# Point mutations in a minibinder against a DUF1232 protein

The target is a bacterial DUF1232 domain-containing protein.

Target sequence: MLKALGEQLKLLSADPQNHYTSAIRQLTGPREAVRYGQPLRQMILALPKMIAQLRHWSNESGLPIRVRRIHVFALDYLYNPTDFLPANDSGFFRYLDDAYLIARIYLQTLQEKDSSGFKNQCDDPDIEKQAPKWIDLARRLLPRETLKIDKLVDNVAQNK

Starting binder, 92 residues: SRFERKIRLVEKAFRIAEEIVENVRDEERKRRLRKELRFLRRLFERAKEEGDELLLLYAGGQVYKASREYADGDSKDLLEELKEVIQELVGV

Predicted complex (target, then binder):
Amino acid sequence: MLKALGEQLKLLSADPQNHYTSAIRQLTGPREAVRYGQPLRQMILALPKMIAQLRHWSNESGLPIRVRRIHVFALDYLYNPTDFLPANDSGFFRYLDDAYLIARIYLQTLQEKDSSGFKNQCDDPDIEKQAPKWIDLARRLLPRETLKIDKLVDNVAQNK
Amino acid sequence: SRFERKIRLVEKAFRIAEEIVENVRDEERKRRLRKELRFLRRLFERAKEEGDELLLLYAGGQVYKASREYADGDSKDLLEELKEVIQELVGV
């Protein structure tokens, strides 16, 4: 199912012509690019697993209504023609806003489930451990774009 | 069926995107868009085989986003047509 997306993202990531590193460097300058490039690459590569986990959680009967709303929104966002990213020549970098949105909602779902006493059923503990860092780095890299995404998620969660 | 209609909409999106490719003047950008569309077609074919509506819609949306990124000013009308196809695909 999402294995095909995962395979293709790995091919894009490994392609020397994808210009991902150049896109990061253009935003950060050369000195900071290493700090952002590898972790955010891993966030993008985790996108298929995170989508699969969100789809699984969306089928659970005990999920709070506000969490269900943001899951529906996230899945609709993935194919919405709207794009918040700055222009770039990197096909791999283009997935960054999708990956950020999904990672942010993934982490919020874990936090909401913990608070409600619902057991955490995350299949990948490495994603749970890394998602806070990914989110922090994405917010630093693209503060305006991630703020727009955050406001949309917050509005959807609060029934707007 | 509704899934078959969505398949036809994504196929239309690829046809428009292929016209956009032919209008790209810069050869390097044209090659990059072709490469993206080949990737997205593989994703689309897999979604059809598995009956995966989410992946189908995602592939379609990405056809528009990739075309918008690499297209030049000669493809403005084609990009609008492509956007309308994707809006119909996702129900907006």
């Amino acid at each position: 199912m999402l294995k095909a997306l995962g395979e293709q993202l790995k091919l894009l990531s490994a392609d020397p012509q994808n210009h991902y590193t150049s896109a990061i460097r253009q935003l950060t300058g050369p000195r900071e690019a290493v700090r952002y490039g590898q972790p955010l690459r891993q966030m993008i590569l985790a996108l298929p697993k995170m989508i699969a986990q969100l789809r699984h959680w969306s089928n659970e009967s005990g999920l709070p209504i506000r969490v269900r709303r943001i899951h529906v929104f996230a899945l609709d966002y993935l194919y919405n023609p709207t794009d918040f990213l700055p222009a770039n020549d990197s096909g791999f970098f283009r997935y960054l806003d999708d990956a950020y949105l999904i990672a942010r909602i993934y982490l919020q779902t874990l936090q909401e489930k913990d608070s409600s006493g619902f057991k955490n059923q995350c299949d990948d503990p490495d994603i749970e451990k890394q998602a806070p860092k990914w989110i922090d780095l994405a917010r630093r890299l693209l503060p305006r774009e991630t703020l727009k995404i955050d406001k949309l998620v917050d509005n959807v969660a609060q029934n707007k | 069926s509704r899934f078959e209609r969505k398949i036809r909409l994504v196929e239309k999106a690829f046809r428009i995107a292929e016209e956009i490719v032919e209008n790209v003047r810069d050869e390097e950008r044209k090659r990059r868009l072709r490469k993206e569309l080949r990737f997205l077609r593989r994703l689309f074919e897999r979604a059809k085989e598995e009956g995966d509506e989410l992946l189908l819609l995602y592939a379609g949306g990405q056809v528009y986003k990739a075309s918008r990124e690499y297209a030049d000013g000669d493809s403005k009308d084609l990009l609008e047509e492509l956007k309308e196809v994707i809006q119909e695909l996702v129900g907006v």

All structures and effects on binding described here come from computational prediction, and none from measurement at the bench.

1. Introducing L57F, in helix 3 of the binder, is predicted to lower binding relative to the starting design, our first reference. Leu57 rests against the target's Tyr79, whereas with phenylalanine the model cannot place the binder with confidence. Pairing two aromatic rings can be favorable, but the likely reading here is that the larger, stiffer side chain does not fit beside the tyrosine. Leu57 stays.

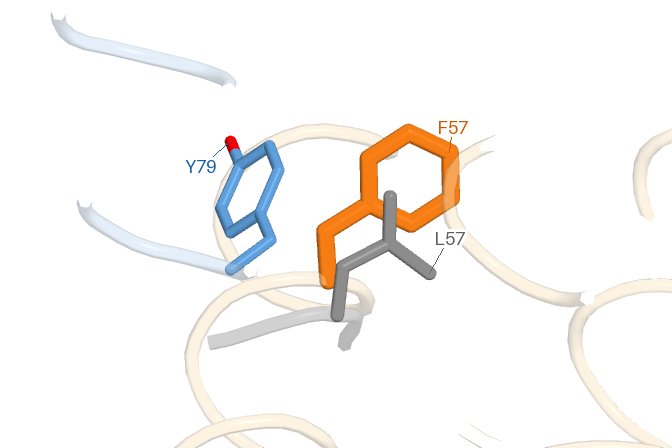
L57F beside target Tyr79, with the old side chain in gray, the new one in orange and the target's residues in blue, as in all the close-ups. Here and below, any dashes link polar atoms that lie close in one sampled model; only those that persist from model to model count as bonds in the text.

2. The sequence containing Q62D, also in helix 3, is predicted to bind more loosely than the reference. Gln62 hydrogen-bonds to the target's Arg94 and Asp98 and lies against its Tyr95. The aspartate design has no reliable docking arrangement. Although a carboxylate could in principle pair with that arginine, it also brings negative charge toward target Asp98, and I suspect repulsion dominates. The mutation is dropped.

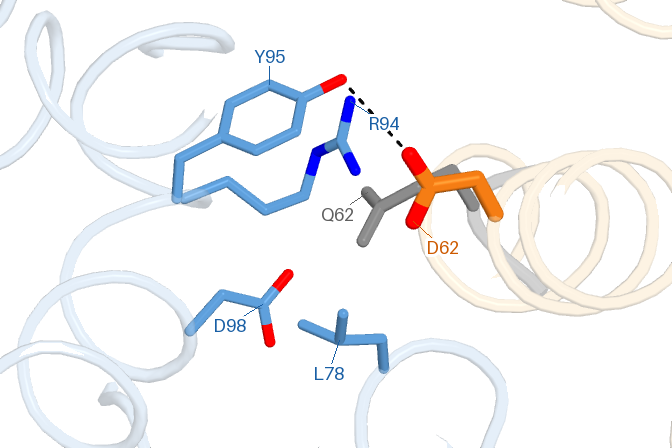
Q62D with target residues Leu78, Arg94, Tyr95 and Asp98.

3. In comparison to the reference, the binder carrying E36D in helix 2 shows essentially no change in predicted affinity. Glu36 forms a salt bridge with the target's Arg94, and aspartate still reaches it despite being one methylene shorter. Elsewhere, binder Phe39 loses its contact with target Leu12, and binder Lys65 with target Pro81, at no evident cost. Either acid seems to serve, and the reference keeps Glu36.

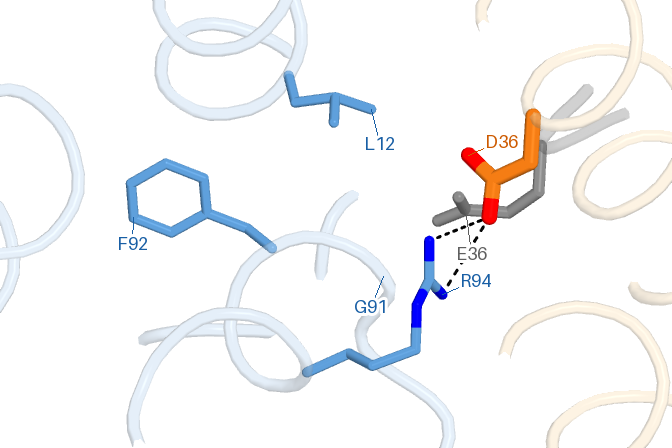
E36D with target residues Leu12, Gly91, Phe92 and Arg94.

4. On this prediction, L55K in helix 3 would make binding weaker. The binder's Leu55 only grazes Met1, Leu2 and Leu5 of the target, yet the lysine design yields no trustworthy complex. Those neighbors are all nonpolar, so an amine here would probably have to shed water without finding a partner. Even a light contact can restrict the chemistry a position accepts. Leucine is retained.

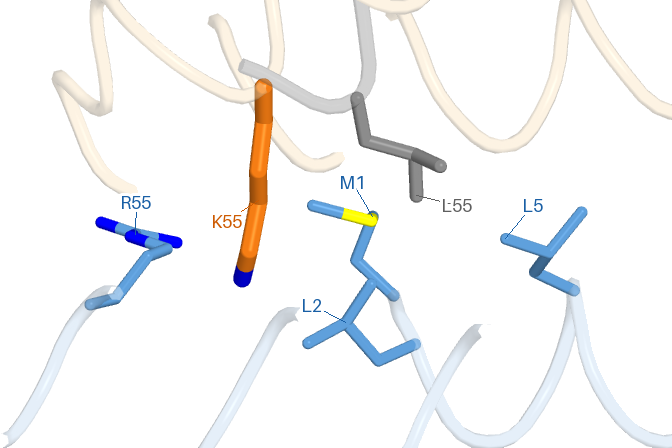
L55K with the target's Met1, Leu2, Leu5 and Arg55.

5. Versus the reference, the D52E variant is predicted to be the stronger binder. Asp52 sits in the loop between binder helices 2 and 3 and pairs with the target's Arg55. Glutamate keeps that salt bridge and also leans on target Leu2. Nearby, binder Leu55 gains packing against target Leu5, while binder Leu54 loses it against target Leu75. The extra methylene plausibly lets one side chain serve both a charged and a nonpolar partner. This design becomes the reference.

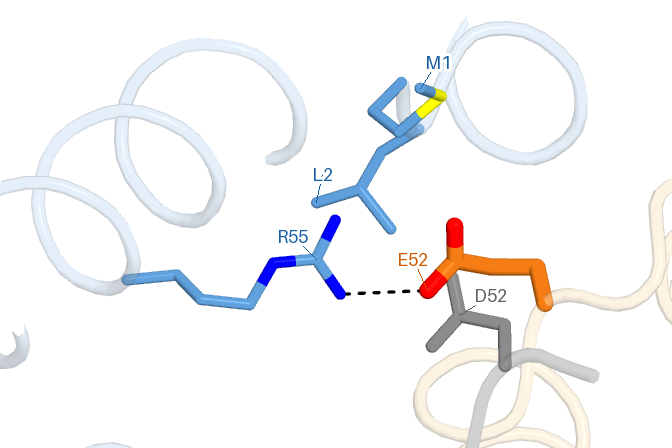
D52E with target residues Met1, Leu2 and Arg55.

6. The predicted affinity of the R46F variant, set against the new reference, comes out far behind. Arg46, in binder helix 2, lies over the target's Ala4 and makes a salt bridge with its Glu7. With phenylalanine the binder's placement is too uncertain to read contacts from. A ring might cover the alanine, but it offers nothing to the glutamate, so the missing charge pair is a reasonable explanation. Arg46 stays.

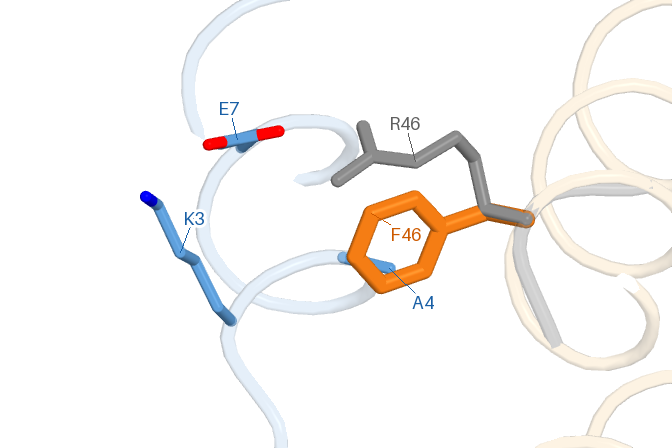
R46F, with the variant laid onto the earlier design's pose, beside target Lys3, Ala4 and Glu7.

7. Introducing E52Q in the binder's loop is expected to lower binding sharply. Glutamine is about the size of glutamate but neutral. It gives up the salt bridge to target Arg55 and the contact with target Leu2, and instead touches target Met1 and hydrogen-bonds to its backbone. Packing also disappears between binder Leu55 and target Leu5, and between binder Glu69 and target Asp89. I infer that the carboxylate helps position this loop, and Glu52 is kept.

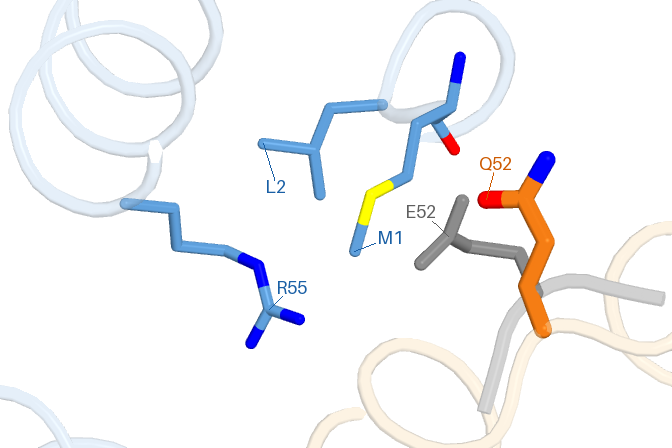
E52Q with the target's Met1, Leu2 and Arg55.

8. The sequence containing Y58F, in helix 3, binds more loosely than the reference in the model. The ring still sits among the target's Leu5, Leu78 and Tyr95, but removing the hydroxyl ends both the hydrogen bond and the packing with its Asp98. Binder Leu55 and Lys65 also lose their contacts with target Leu5 and Pro81, respectively. The hydroxyl appears to anchor the ring at the polar edge of a hydrophobic patch. Tyr58 remains.

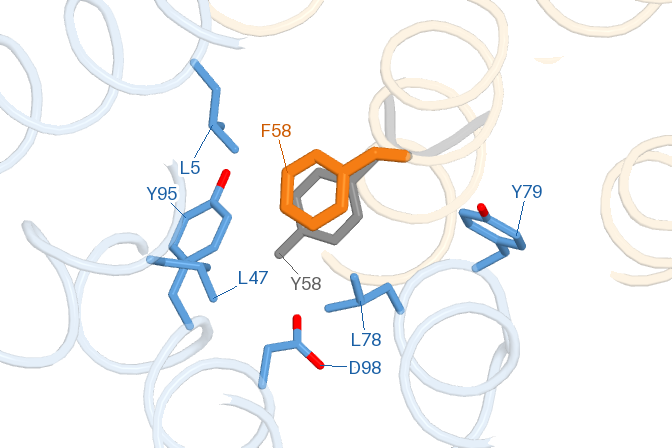
Y58F among target residues Leu5, Leu47, Leu78, Tyr79, Tyr95 and Asp98.

9. In comparison to the reference, the binder carrying E50K shows a large loss of predicted affinity. Glu50, at the end of binder helix 2, only brushes the target's Met1 and Ala4, and the lysine design cannot be docked convincingly. Such faint contacts do not explain so large an effect. One possibility is electrostatic: the target's first helix begins here, and the amino end of a helix generally disfavors nearby positive charge. The mutation is discarded.

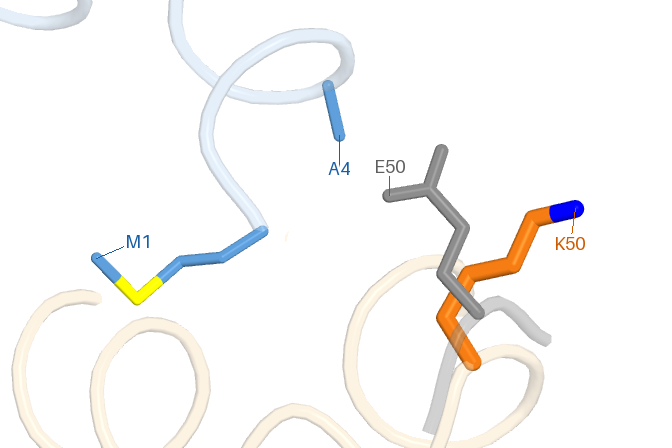
E50K beside target Met1 and Ala4.

10. On this prediction, E50H would make binding much weaker. Glutamate's glancing contact with the target's Met1 and Ala4 again gives way to a complex the model cannot settle. Histidine is mostly uncharged at neutral pH, so charge reversal cannot be the whole story at this position. Perhaps neither lysine nor histidine replaces the attraction between an acid and the start of the target helix. Glu50 stays.

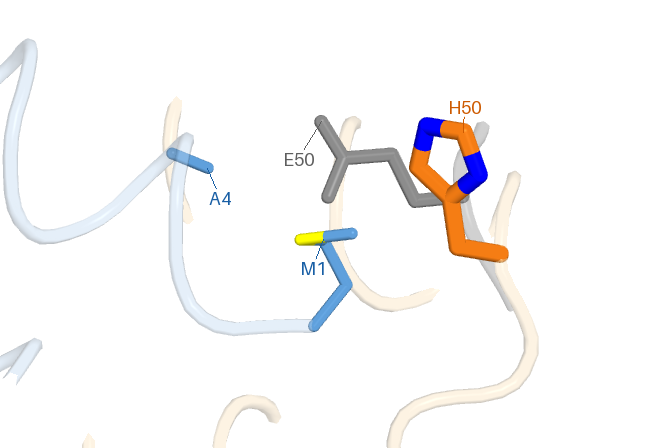
E50H beside target Met1 and Ala4.

11. Versus the reference, the L54F variant is modelled as the stronger binder. Leu54, near the start of binder helix 3, only skims the target's Leu2, Ile51, Arg55 and Tyr79. Phenylalanine settles against target Leu2, Ile51, Leu78 and Tyr79, apparently filling a hydrophobic recess that leucine leaves partly empty. Binder Lys83 also picks up target Pro81, while binder Leu55 loses target Leu5. L54F joins D52E in the reference.

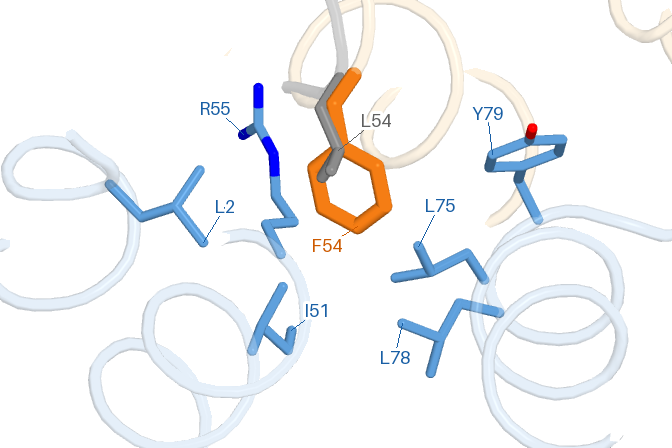
L54F among target residues Leu2, Ile51, Arg55, Leu75, Leu78 and Tyr79.

12. The computed affinity of the L57V variant, set against the reference, comes out about even. Valine meets the target's Tyr79 as leucine does. Binder Lys65 gains a hydrogen bond to the backbone of target Thr82, and binder Lys83 loses touch with target Pro81. Taken with L57F, this suggests that position 57 tolerates a smaller aliphatic group more readily than a bulky ring. The reference keeps Leu57.

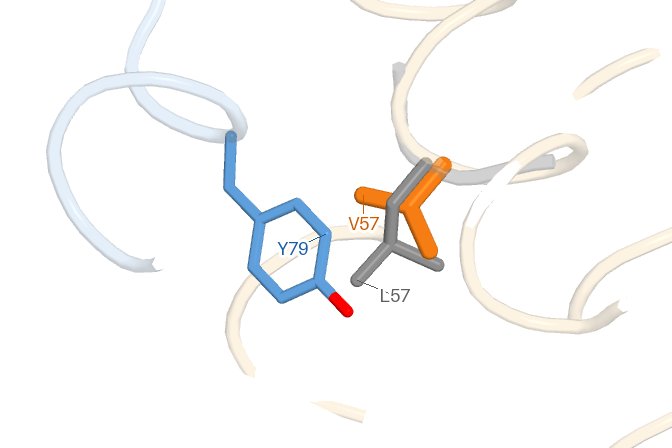
L57V beside target Tyr79.

13. Introducing Q62L is predicted to leave binding roughly intact. Leucine preserves the contact with the target's Tyr95 but cannot make glutamine's hydrogen bonds to target Arg94 and Asp98. Those bonds may bring little net benefit, since polar groups must give up water to form them, or nonpolar packing may compensate. Either way, the Q62D result now looks more like a cost of adding charge than of losing hydrogen bonds. Gln62 is retained.

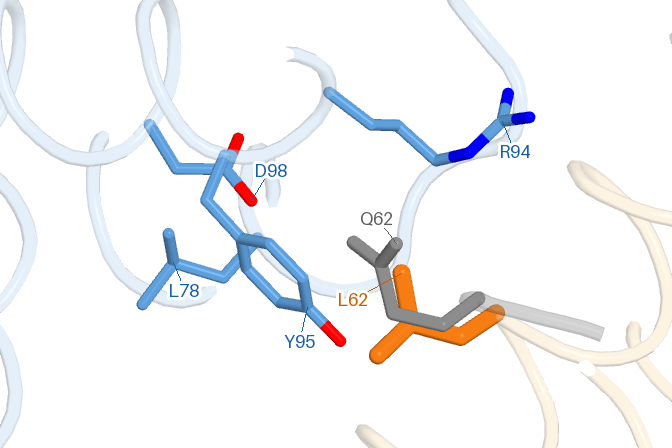
Q62L with target residues Leu78, Arg94, Tyr95 and Asp98.

14. The sequence containing L43F, in helix 2, is predicted to bind far more tightly than the reference. Phenylalanine has the same partners as leucine, namely Ala4, Leu5 and Gln8 on the target's first helix. The new contacts arise elsewhere: binder Arg42 reaches target Leu11, and binder Glu50 lies against target Leu2 and hydrogen-bonds to its backbone. My reading is that the broader ring seats this target helix better along its length. L43F is carried forward with D52E and L54F.

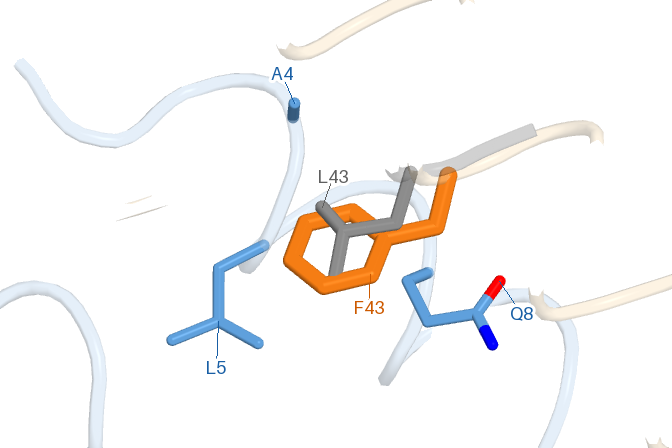
L43F with target residues Ala4, Leu5 and Gln8.

15. In comparison to this reference, the binder carrying E52P shows a steep loss of predicted affinity. Proline still touches the target's Leu2 but cannot pair with its Arg55. The neighboring binder Glu50 also loses its packing against target Leu2 and its hydrogen bonds to the backbone of target Leu2 and Lys3. Proline both removes the charge and restricts the backbone, so it probably disturbs how the whole loop meets the target. Glu52 stays.

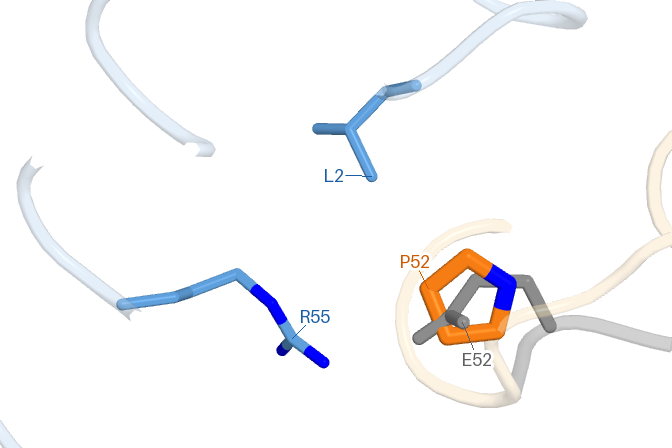
E52P beside target Leu2 and Arg55.

16. On this prediction, E50Y would make binding little different. Glu50 now hydrogen-bonds to the backbone of target Leu2, Lys3 and Ala4, in the manner of a helix cap. Tyrosine instead lies along target Lys3, Ala4 and Glu7 and hydrogen-bonds to the last. Binder Glu52 leaves target Arg55 and bonds to the backbone of target Lys3 and Ala4, apparently taking over the cap, which may explain the tolerance. Farther off, binder Gln62 and Glu69 lose hydrogen bonds to target Arg94 and the Asp89 backbone, respectively. The reference keeps Glu50.

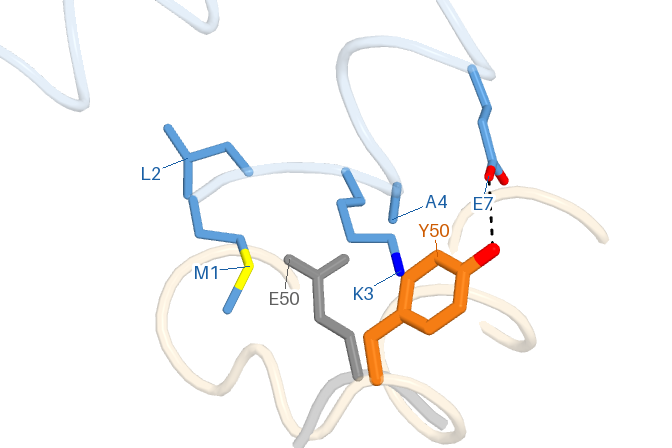
E50Y with the target's Met1, Leu2, Lys3, Ala4 and Glu7.

17. Versus the reference, the R68K variant is expected to be about an equally good binder. Arg68, late in binder helix 3, hydrogen-bonds to the backbone of target Pro81 and forms a salt bridge with target Asp83. Lysine makes no persistent contact with the target, though binder Glu69 gains one with target Ala87. The arginine's interactions with this target loop seem to add little, perhaps because water competes for them. The mutation is not adopted.

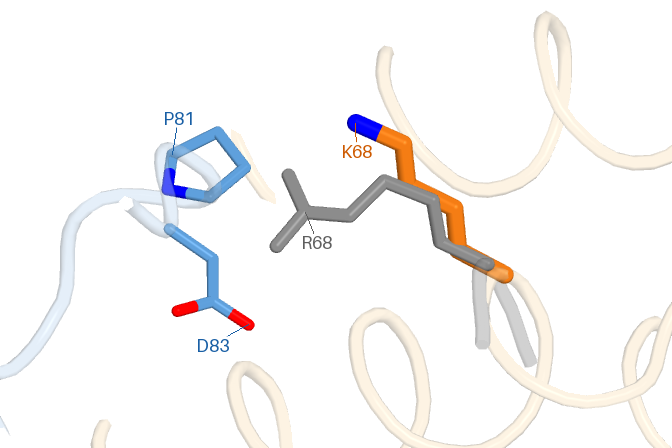
R68K beside target Pro81 and Asp83.

The best design overall is design 14, which combines L43F, D52E and L54F. It is predicted to bind far better than the starting design, and its interface is modelled with confidence.

Final sequence: SRFERKIRLVEKAFRIAEEIVENVRDEERKRRLRKELRFLRRFFERAKEEGEEFLLLYAGGQVYKASREYADGDSKDLLEELKEVIQELVGV

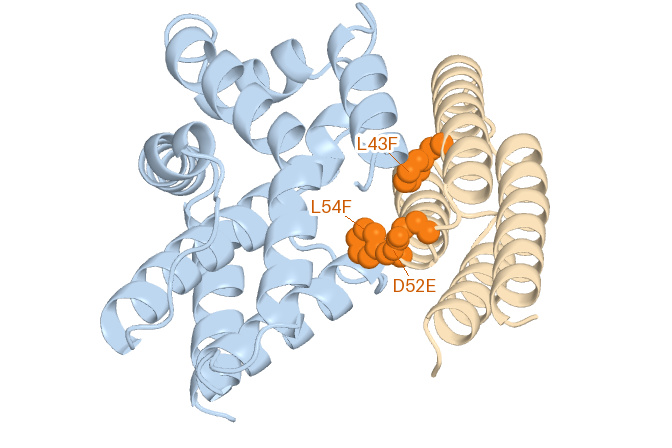
The whole final complex, with the target in pale blue, the binder in pale orange and the side chains changed by L43F, D52E and L54F as orange spheres.

Against this target, the predictions favor three aromatic side chains on the binder. Phe43 covers the target's Ala4, Leu5 and Gln8, and Phe54 fits among its Leu2, Ile51, Leu78 and Tyr79. Tyr58 sits on the target's Leu5, Leu78 and Tyr95, and does better with the hydroxyl that reaches its Asp98. Around these, the binder is best served by a modest aliphatic residue at 57, leucine over lysine at 55, and an uncharged residue such as glutamine or leucine at 62.

They also favor well-placed charges around the target's first helix: binder Arg46 facing target Glu7, and glutamates at binder positions 50 and 52 to engage the exposed backbone and target Arg55. Tyrosine can stand in at 50, at least with Phe43, Glu52 and Phe54 present. Binder positions 36 and 68 accept conservative swaps that keep their charge. The changes to avoid, on these predictions, are phenylalanine at 46, 57 or 58, lysine or histidine at 50, glutamine or proline at 52, lysine at 55 and aspartate at 62.